The target was a universal stress protein from Pseudomonadota, and the binder was a nanobody. The site combined a helical face, bearing both hydrophobic and charged side chains, with nearby loops and a short stretch of strand.

Target sequence: MFKNVLLAVDLNHDASWKKALPVAIANCKSTGARLHVVMVMPDFGMTIVATQFPKDFAKKLRDETERHLKEFVDKHVTPAIDAKYAVLAGGTVYELILRYAEQHSIDLIIMAAYRPDFKTFLLGPNAERVARHAKASVLVVRE

Starting nanobody: QVQLQESGGGLVQAGGSLRLSCAASGNISRFFAKGWYRQAPGKEREFVAAIFKSGDTSYADSVKGRFTISRDNAKNTVYLQMNSLKPEDTAVYYCASGLIAYWGQGTQVTVSS

The two are predicted to dock like this:
């Protein structure tokens, strides 16, 4: 049925993956689909912190996020699944997810419908925007 | 949920030192970035220092060489050692975990000339 599955995660908020990850794994195991686990870094030009970060900060943050995401995939995704991971940056969350999905021929996008507090990311609105604009099928996992 | 509480602020004379602590109610050792930010009156909140899960660090140019970020994962605590303090370091200092996902309430640091 589906051949390339994307799971969007925010590893700072367990609600973004705690229910969605098992759903993605079950789907990929049953179909033999490849799993892409992606995490979006915030666009620092649009955050509530309007300070200039050091030149090396963005690279260090990306490297650390990739390391963390790799560890997450190694720990939580069975080797029986062909899994890939990617850290996305340089845009809005939903746009980056949609672009990655098109570039990698994703036919199913899985996202959690959680809402962090007002002082953090609002992943719920991104799930809505992805569902509205994606060409792929979209599965929004509720808590 | 993670709750963060800063301590160690106060009044200090220029050239002096302070050590800030950030205690967390939840396990923060799993977060890939922890850090300190500050906000002076009438200014925007700015980055001060970060420590990554690997132990690597990053500092704002204005504090490099004077401030040191560290952590104690067993105590679920992040520290900021501030040496050679200047009046321009006067601000409310905020601890954050998960980059900017969780914030503390802030602790006032005032450096007199």
């Amino acid at each position: 049925m589906f051949k390339n599955v994307l799971l969007a995660v925010d590893l700072n908020h367990d609600a973004s993956w705690k229910k969605a990850l098992p759903v993605a794994i079950a789907n990929c195991k049953s179909t033999g689909a490849r799993l892409h686990v992606v995490m979006v870094m915030p666009d620092f030009g649009m955050t509530i912190v309007a300070t200039q970060f050091p030149k090396d900060f963005a690279k260090k943050l990306r490297d650390e996020t990739e390391r963390h995401l790799k560890e997450f995939v190694d720990k939580h995704v069975t080797p029986a699944i062909d899994a890939k991971y990617a850290v996305l940056a340089g845009g809005t969350v939903y746009e980056l997810i949609l672009r990655y999905a098109e570039q990698h021929s994703i036919d199913l996008i899985i996202m959690a419908a959680y809402r962090p507090d007002f002082k953090t990311f609002l992943l719920g609105p991104n799930a809505e925007r992805v569902a509205r604009h994606a060409k792929a099928s979209v599965l929004v996992v509720r808590e | 949920q993670v709750q963060l509480q800063e301590s160690g602020g106060g009044l200090v004379q220029a050239g002096g030192s302070l050590r800030l602590s950030c205690a967390a109610s939840g396990n923060i050792s799993r977060f890939f970035a922890k850090g300190w930010y500050r906000q002076a009156p009438g200014k925007e909140r700015e980055f001060v220092a970060a420590i990554f899960k690997s132990g690597d660090t990053s500092y704002a140019d204005s504090v490099k060489g004077r401030f040191t970020i560290s952590r104690d994962n067993a105590k679920n605590t992040v520290y900021l050692q501030m040496n050679s303090l200047k009046p321009e370091d006067t601000a409310v200092y905020y601890c954050a975990s998960g980059l900017i996902a969780y914030w503390g309430q802030g602790t006032q640091v005032t450096v007199s000339s």

All structures and outcomes here were computed predictions, untested at the bench. Residues are numbered sequentially along each chain, without an antibody scheme.

At the start, the binder's CDR1 lay near target Asn12 and His68, CDR2 followed the target helix from Phe57 to Glu71, and CDR3 reached target Pro42 and Phe44. Each mutant was compared with its parent, the best design up to that point.

Engineered into the starting design, Phe52Val/Ser58Lys/Ile100Pro/Tyr102Phe greatly loosened predicted binding. The mutant could not be placed reliably on the target. Binder Phe52 had covered target Phe57, Lys60, Leu61 and Glu64, a patch that valine may be too small to span, although any of the four substitutions could have contributed.

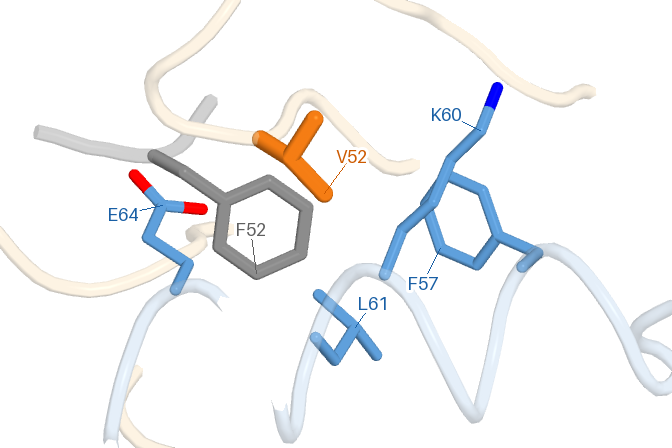
Phe52Val beside target Phe57, Lys60, Leu61 and Glu64, with the old side chain gray, the new one orange and target residues blue. The close-ups each come from a single predicted structure, whose polar contacts are dashed; a bond that most other predictions lack is treated as absent in the text.

The modelled interaction between the target and the Phe32Lys/Tyr59Phe mutant suffered badly, and no dependable pose emerged. Binder Phe32 had rested against target Met39, Leu61 and His68, whereas binder Tyr59 only grazed the target. A charge in that largely nonpolar setting was the likelier cause.

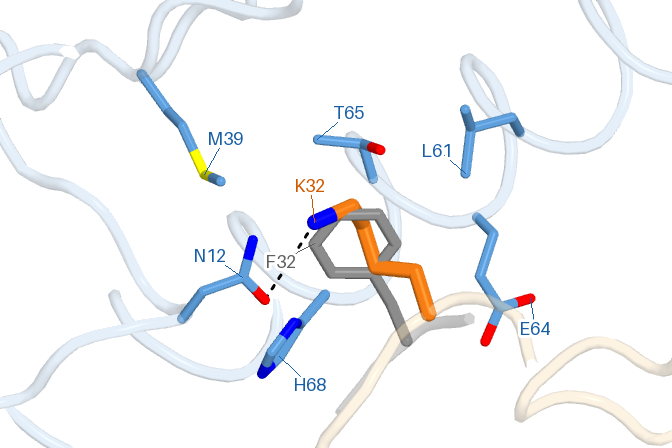
Phe32Lys among target Met39, Leu61 and His68.

The binder was modified through Ser54Glu/Thr57Ser/Ile100Leu, and its predicted affinity fell. Binder Ser54 had hydrogen-bonded to target Glu64 through both backbone and side chain. Glutamate kept the backbone bond but brought two negative charges together, and binder Lys53 lost its salt bridge to target Glu71. These costs apparently outweighed new packing of binder Leu100 on target Phe44 and Thr47.

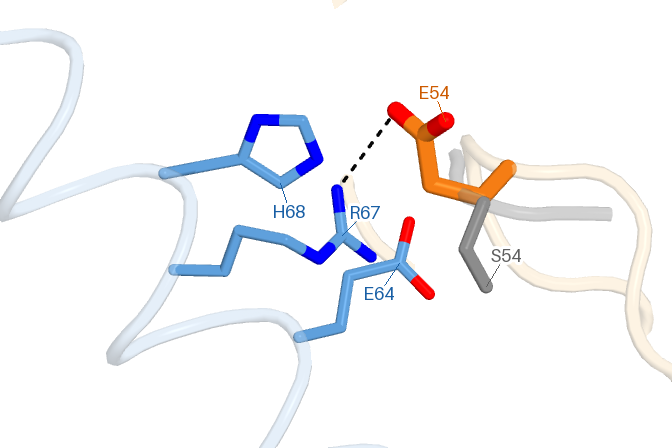
Ser54Glu near target Glu64, Arg67 and His68.

The computed effect of Ser54Thr/Ser58Val/Gly98Lys on binding was strongly negative. With no trustworthy pose, the cause stayed uncertain. The backbone of binder Gly98 had bonded to target Asn12, and a long side chain may not have fitted where glycine had none.

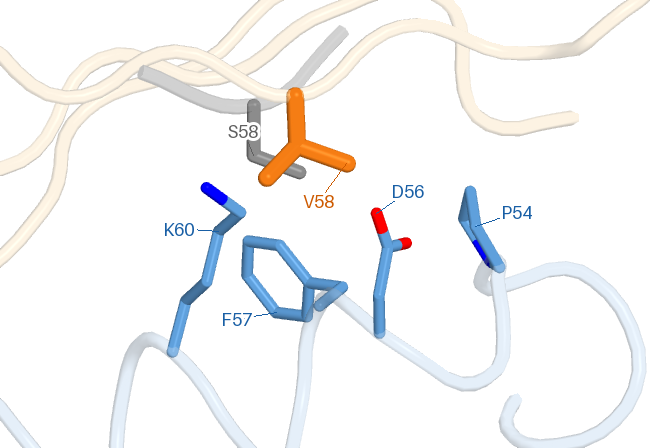
Ser58Val beside target Pro54, Asp56, Phe57 and Lys60.

Introduced into the parent, Arg30Ser/Ser58Asp/Tyr59Asn weakened predicted binding. Binder position 30 gave up a salt bridge to target Asp14 and a backbone bond to target His68. The binder's new Asp58 paired with target Lys60 but also approached target Asp56, so repulsion may have offset that gain.

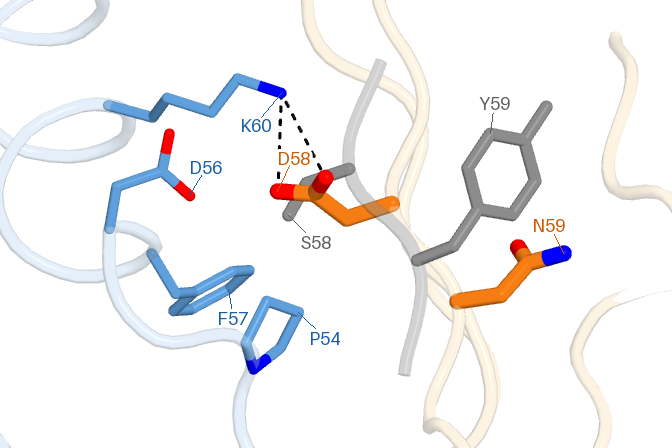
Ser58Asp and Tyr59Asn near target Pro54, Asp56, Phe57 and Lys60.

The predicted interaction between the target and the Arg30Gln/Lys53Arg/Asp56Ser mutant benefited, and this design became the parent. Binder Arg53 kept lysine's salt bridge to target Glu71 and added packing and a hydrogen bond with target His68, plausibly because its broad guanidinium group can serve two partners. Salt bridges to target Asp14 and Lys60 disappeared, suggesting that neither was essential.

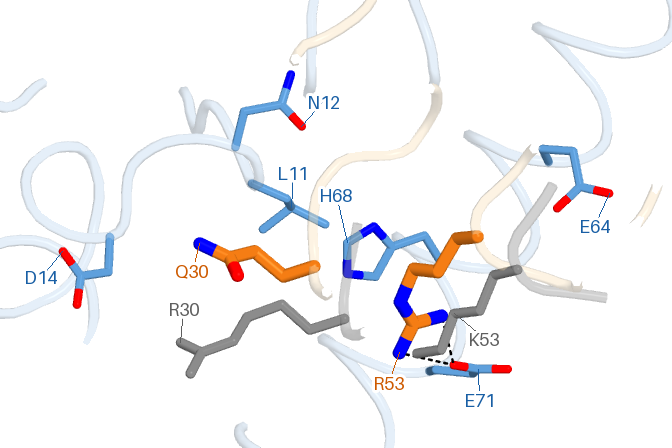
Lys53Arg and Arg30Gln with target Asn12, Asp14, His68 and Glu71.

When the binder was altered through Arg53Leu/Ser58Thr, its expected affinity dropped. Binder Leu53 still leaned on target His68 but could form neither the hydrogen bond to it nor the salt bridge to target Glu71. Binder Thr58 met target Phe57 as serine had, which pointed to the missing arginine as the main cost.

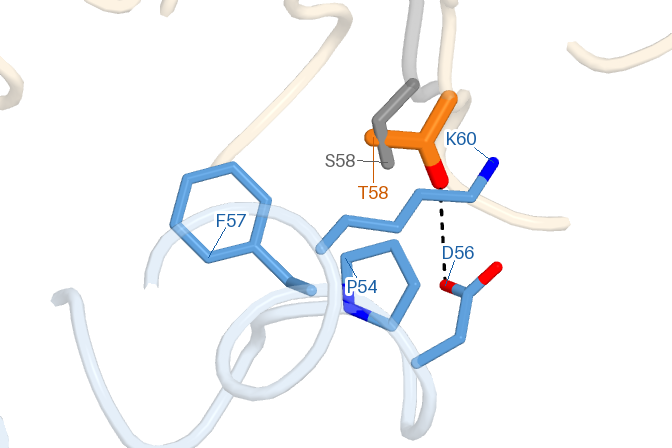
Ser58Thr beside target Pro54, Asp56, Phe57 and Lys60.

The effect of Phe31Leu/Phe52Trp/Ser54Glu/Ser58Thr on modelled binding was negative. Binder Trp52 reached the same target residues as phenylalanine, while binder Leu31 moved off target Asn12. Binder Glu54 found a salt bridge to target Lys60 but again sat near target Glu64, a probable source of repulsion.

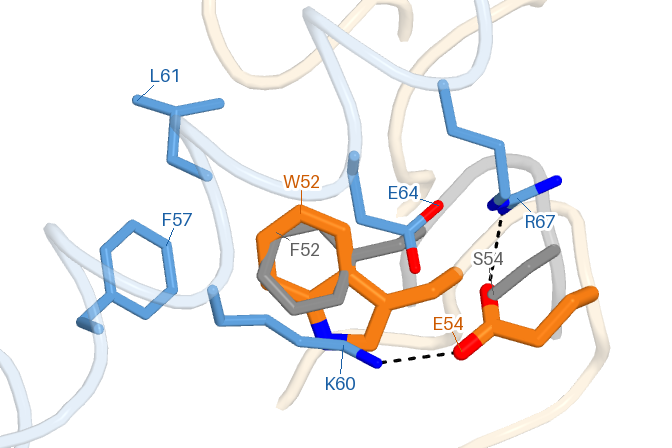
Phe52Trp and Ser54Glu with target Phe57, Lys60, Leu61 and Glu64.

Built into the parent, Phe32Ile/Ala33Asp/Phe52Tyr sharply loosened predicted binding and left the pose unresolved. Binder Ala33 had sat at the edge of target Leu61, where aspartate would put a charge beside a hydrophobic side chain. That possible penalty could not be separated from the changes to two well-packed phenylalanines.

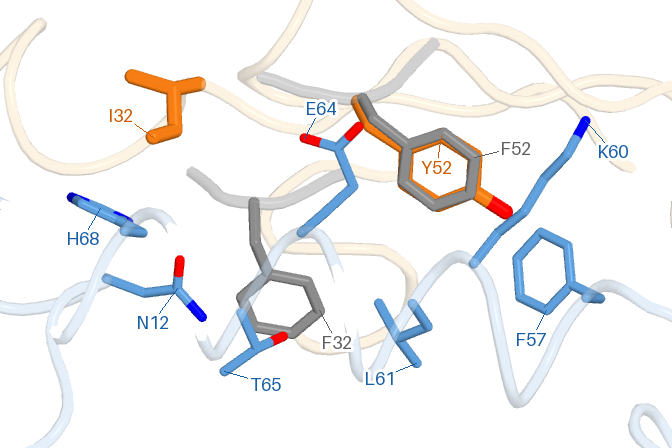
Phe32Ile and Phe52Tyr laid onto the parent's pose, near target Asn12, Phe57, Leu61 and Glu64.

The computed interaction between the target and the Gln30Arg/Phe32Val mutant improved, and both substitutions were carried forward. Binder Phe32 had contacted target Asn12, Met39, Pro42 and Leu61, whereas the smaller valine settled against target Glu64 and Thr65. Binder Arg30 made only glancing contacts, without regaining its salt bridge. Valine may have suited the helix better, but the contacts did not clearly explain the gain.

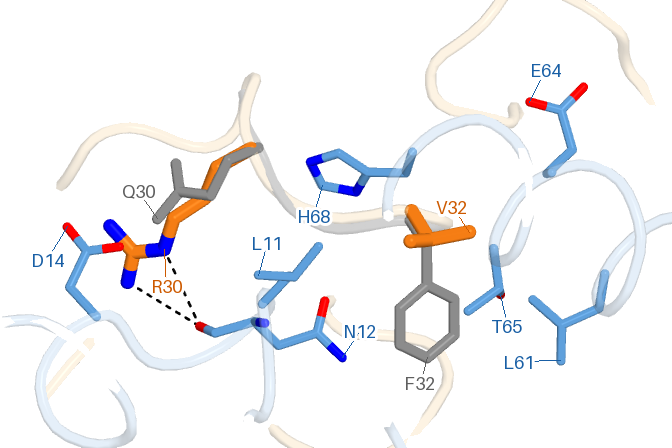
Phe32Val and Gln30Arg with target Asn12, Asp14, Leu61, Glu64 and Thr65.

The binder was changed through Val32Thr/Phe52Ile/Gly98Leu, and its predicted affinity fell steeply. The pose shifted, with binder Thr32 now against target Asn12 and binder Leu98 against target Phe53. Binder Ile52 kept its predecessor's partners, but binder Phe47 left target Phe57 and binder Thr57 lost its backbone bond to target Lys60. Bulk in place of glycine may have displaced the nanobody.

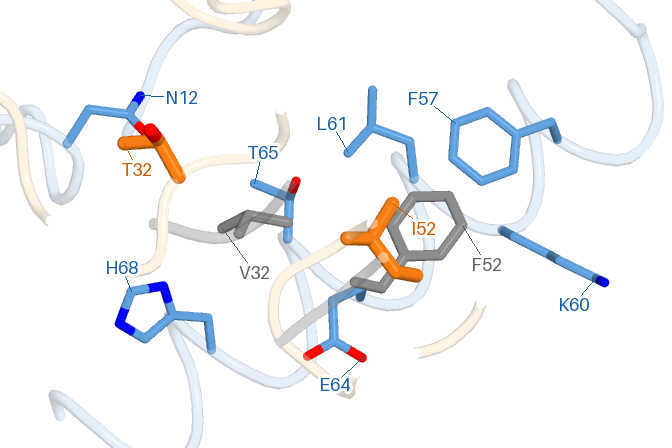
Phe52Ile and Val32Thr with target Asn12, Phe57, Lys60, Leu61 and Glu64.

The predicted effect of Arg30Gln/Phe31Tyr/Phe52Tyr/Tyr59Arg on binding was unfavorable. Target Phe57 lost its packing against binder positions 50, 52 and 58, and new hydrogen bonds elsewhere did not appear to compensate. The added hydroxyl of binder Tyr52 may have disturbed this nonpolar cluster.

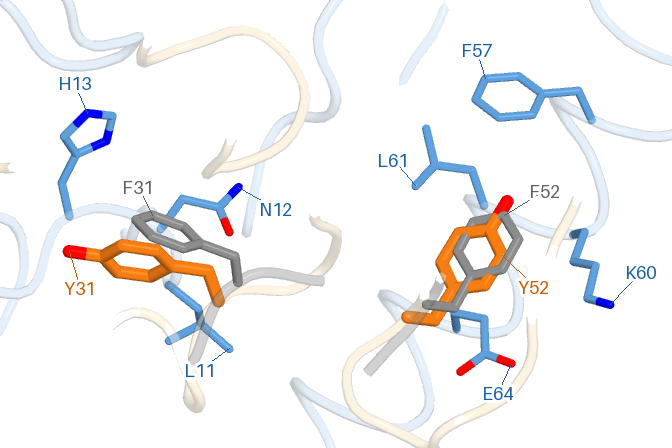
Phe52Tyr and Phe31Tyr with target Asn12, Phe57, Lys60, Leu61 and Glu64.

Engineered into the parent, Arg30Gln/Ala33Met/Leu99Phe/Tyr102Asp tightened predicted binding, giving a new parent. Binder Met33 reached target Phe57 and Leu61, where alanine had scarcely made contact. Binder Leu99 had touched target Phe44 and Phe57, while phenylalanine spread across target Met39, Met41, Pro42, Phe44 and Leu61. Fuller hydrophobic packing probably outweighed the lost hydrogen bond from binder Tyr102 to target His13, though no substitution was tested alone.

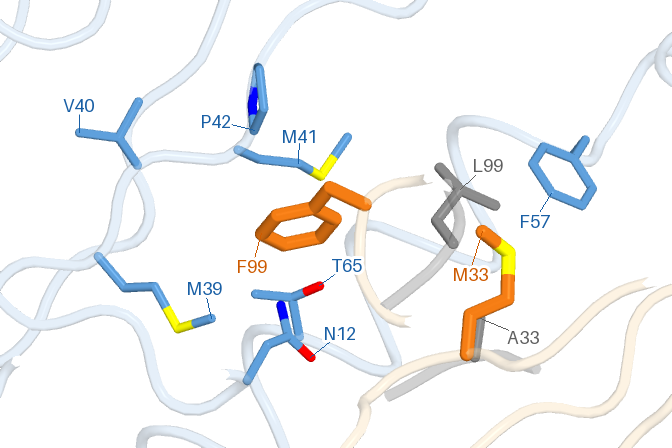
Leu99Phe and Ala33Met with target Met39, Met41, Pro42 and Phe57.

The modelled interaction between the target and the Gln30Ser/Lys34Met mutant was essentially unaffected, so the parent was retained. Binder position 30 lost its hydrogen bond to the backbone of target Asn12, apparently at little cost. Neither residue at binder position 34 engaged the target consistently.

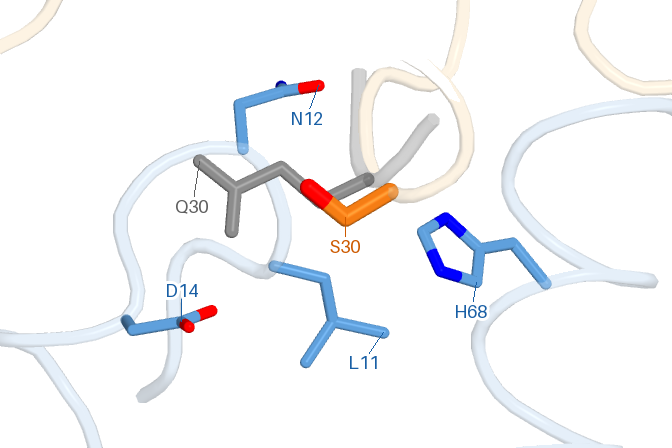
Gln30Ser near target Leu11, Asn12, Asp14 and His68.

With the binder modified through Arg53Asn/Asp102Tyr, its computed affinity declined. Binder Asn53 hydrogen-bonded to target His68, and binder Tyr102 recovered its bond to target His13. Short, neutral asparagine could not keep the salt bridge to target Glu71, however, which again suggested that this charge pair mattered.

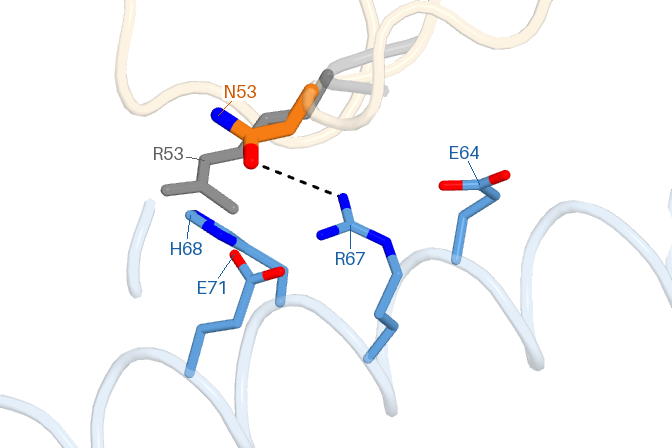
Arg53Asn beside target Glu64, Arg67, His68 and Glu71.

The effect of Ala101Asp/Asp102Val on predicted binding was positive, and both substitutions were kept. Binder Ala101 had made no lasting contact, but aspartate there hydrogen-bonded to target His13 and lay against target Phe121, despite the like charge of target Asp10 nearby. Binder position 102 only brushed target His13 before and after. Moving the carboxylate by one residue seemed to give it a partner.

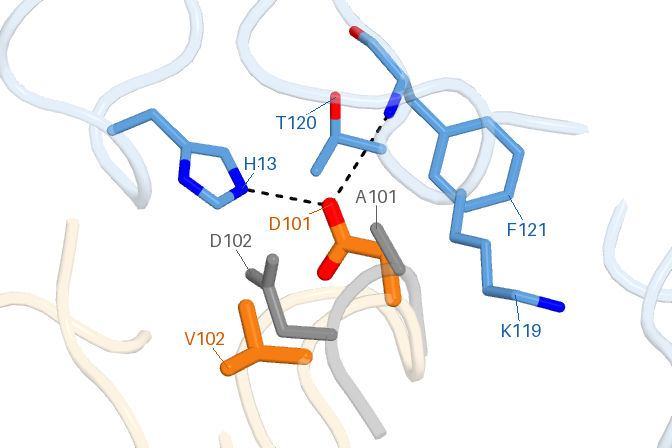
Ala101Asp and Asp102Val with target His13, Lys119, Thr120 and Phe121.

That mutant was the best design overall, with a confidently modelled interface and far better predicted binding than the starting nanobody. It carried Arg30Gln/Phe32Val/Ala33Met/Lys53Arg/Asp56Ser/Leu99Phe/Ala101Asp/Tyr102Val.

Final sequence: QVQLQESGGGLVQAGGSLRLSCAASGNISQFVMKGWYRQAPGKEREFVAAIFRSGSTSYADSVKGRFTISRDNAKNTVYLQMNSLKPEDTAVYYCASGFIDVWGQGTQVTVSS

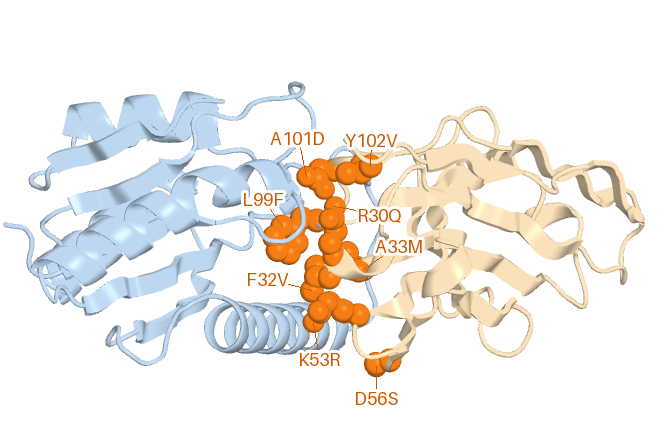
The whole final complex, with the target pale blue, the binder pale orange and side chains that differ from the start as orange spheres.

Taken together, the predictions favored a hydrophobic center: binder Met33 and Phe52 over target Phe57 and Leu61, binder Phe99 against target Met39, Met41, Pro42 and Phe44, and a compact binder Val32 on the helix. The binder's framework residues Tyr37 and Phe47, never varied, extended this surface to target Phe53. Around the center, the favored polar pairs were binder Arg53 with target His68 and Glu71, binder Ser54 with target Glu64, and binder Asp101 with target His13. Binder positions 30 and 102 appeared more tolerant.

Because substitutions always came in groups, the cautions remained inferences. On the binder, the predictions disfavored replacing Phe52 or Gly98, placing a charge at position 32 or 33, removing the positive charge at 53, and setting an acid at 54 or 58 beside the target's own carboxylates.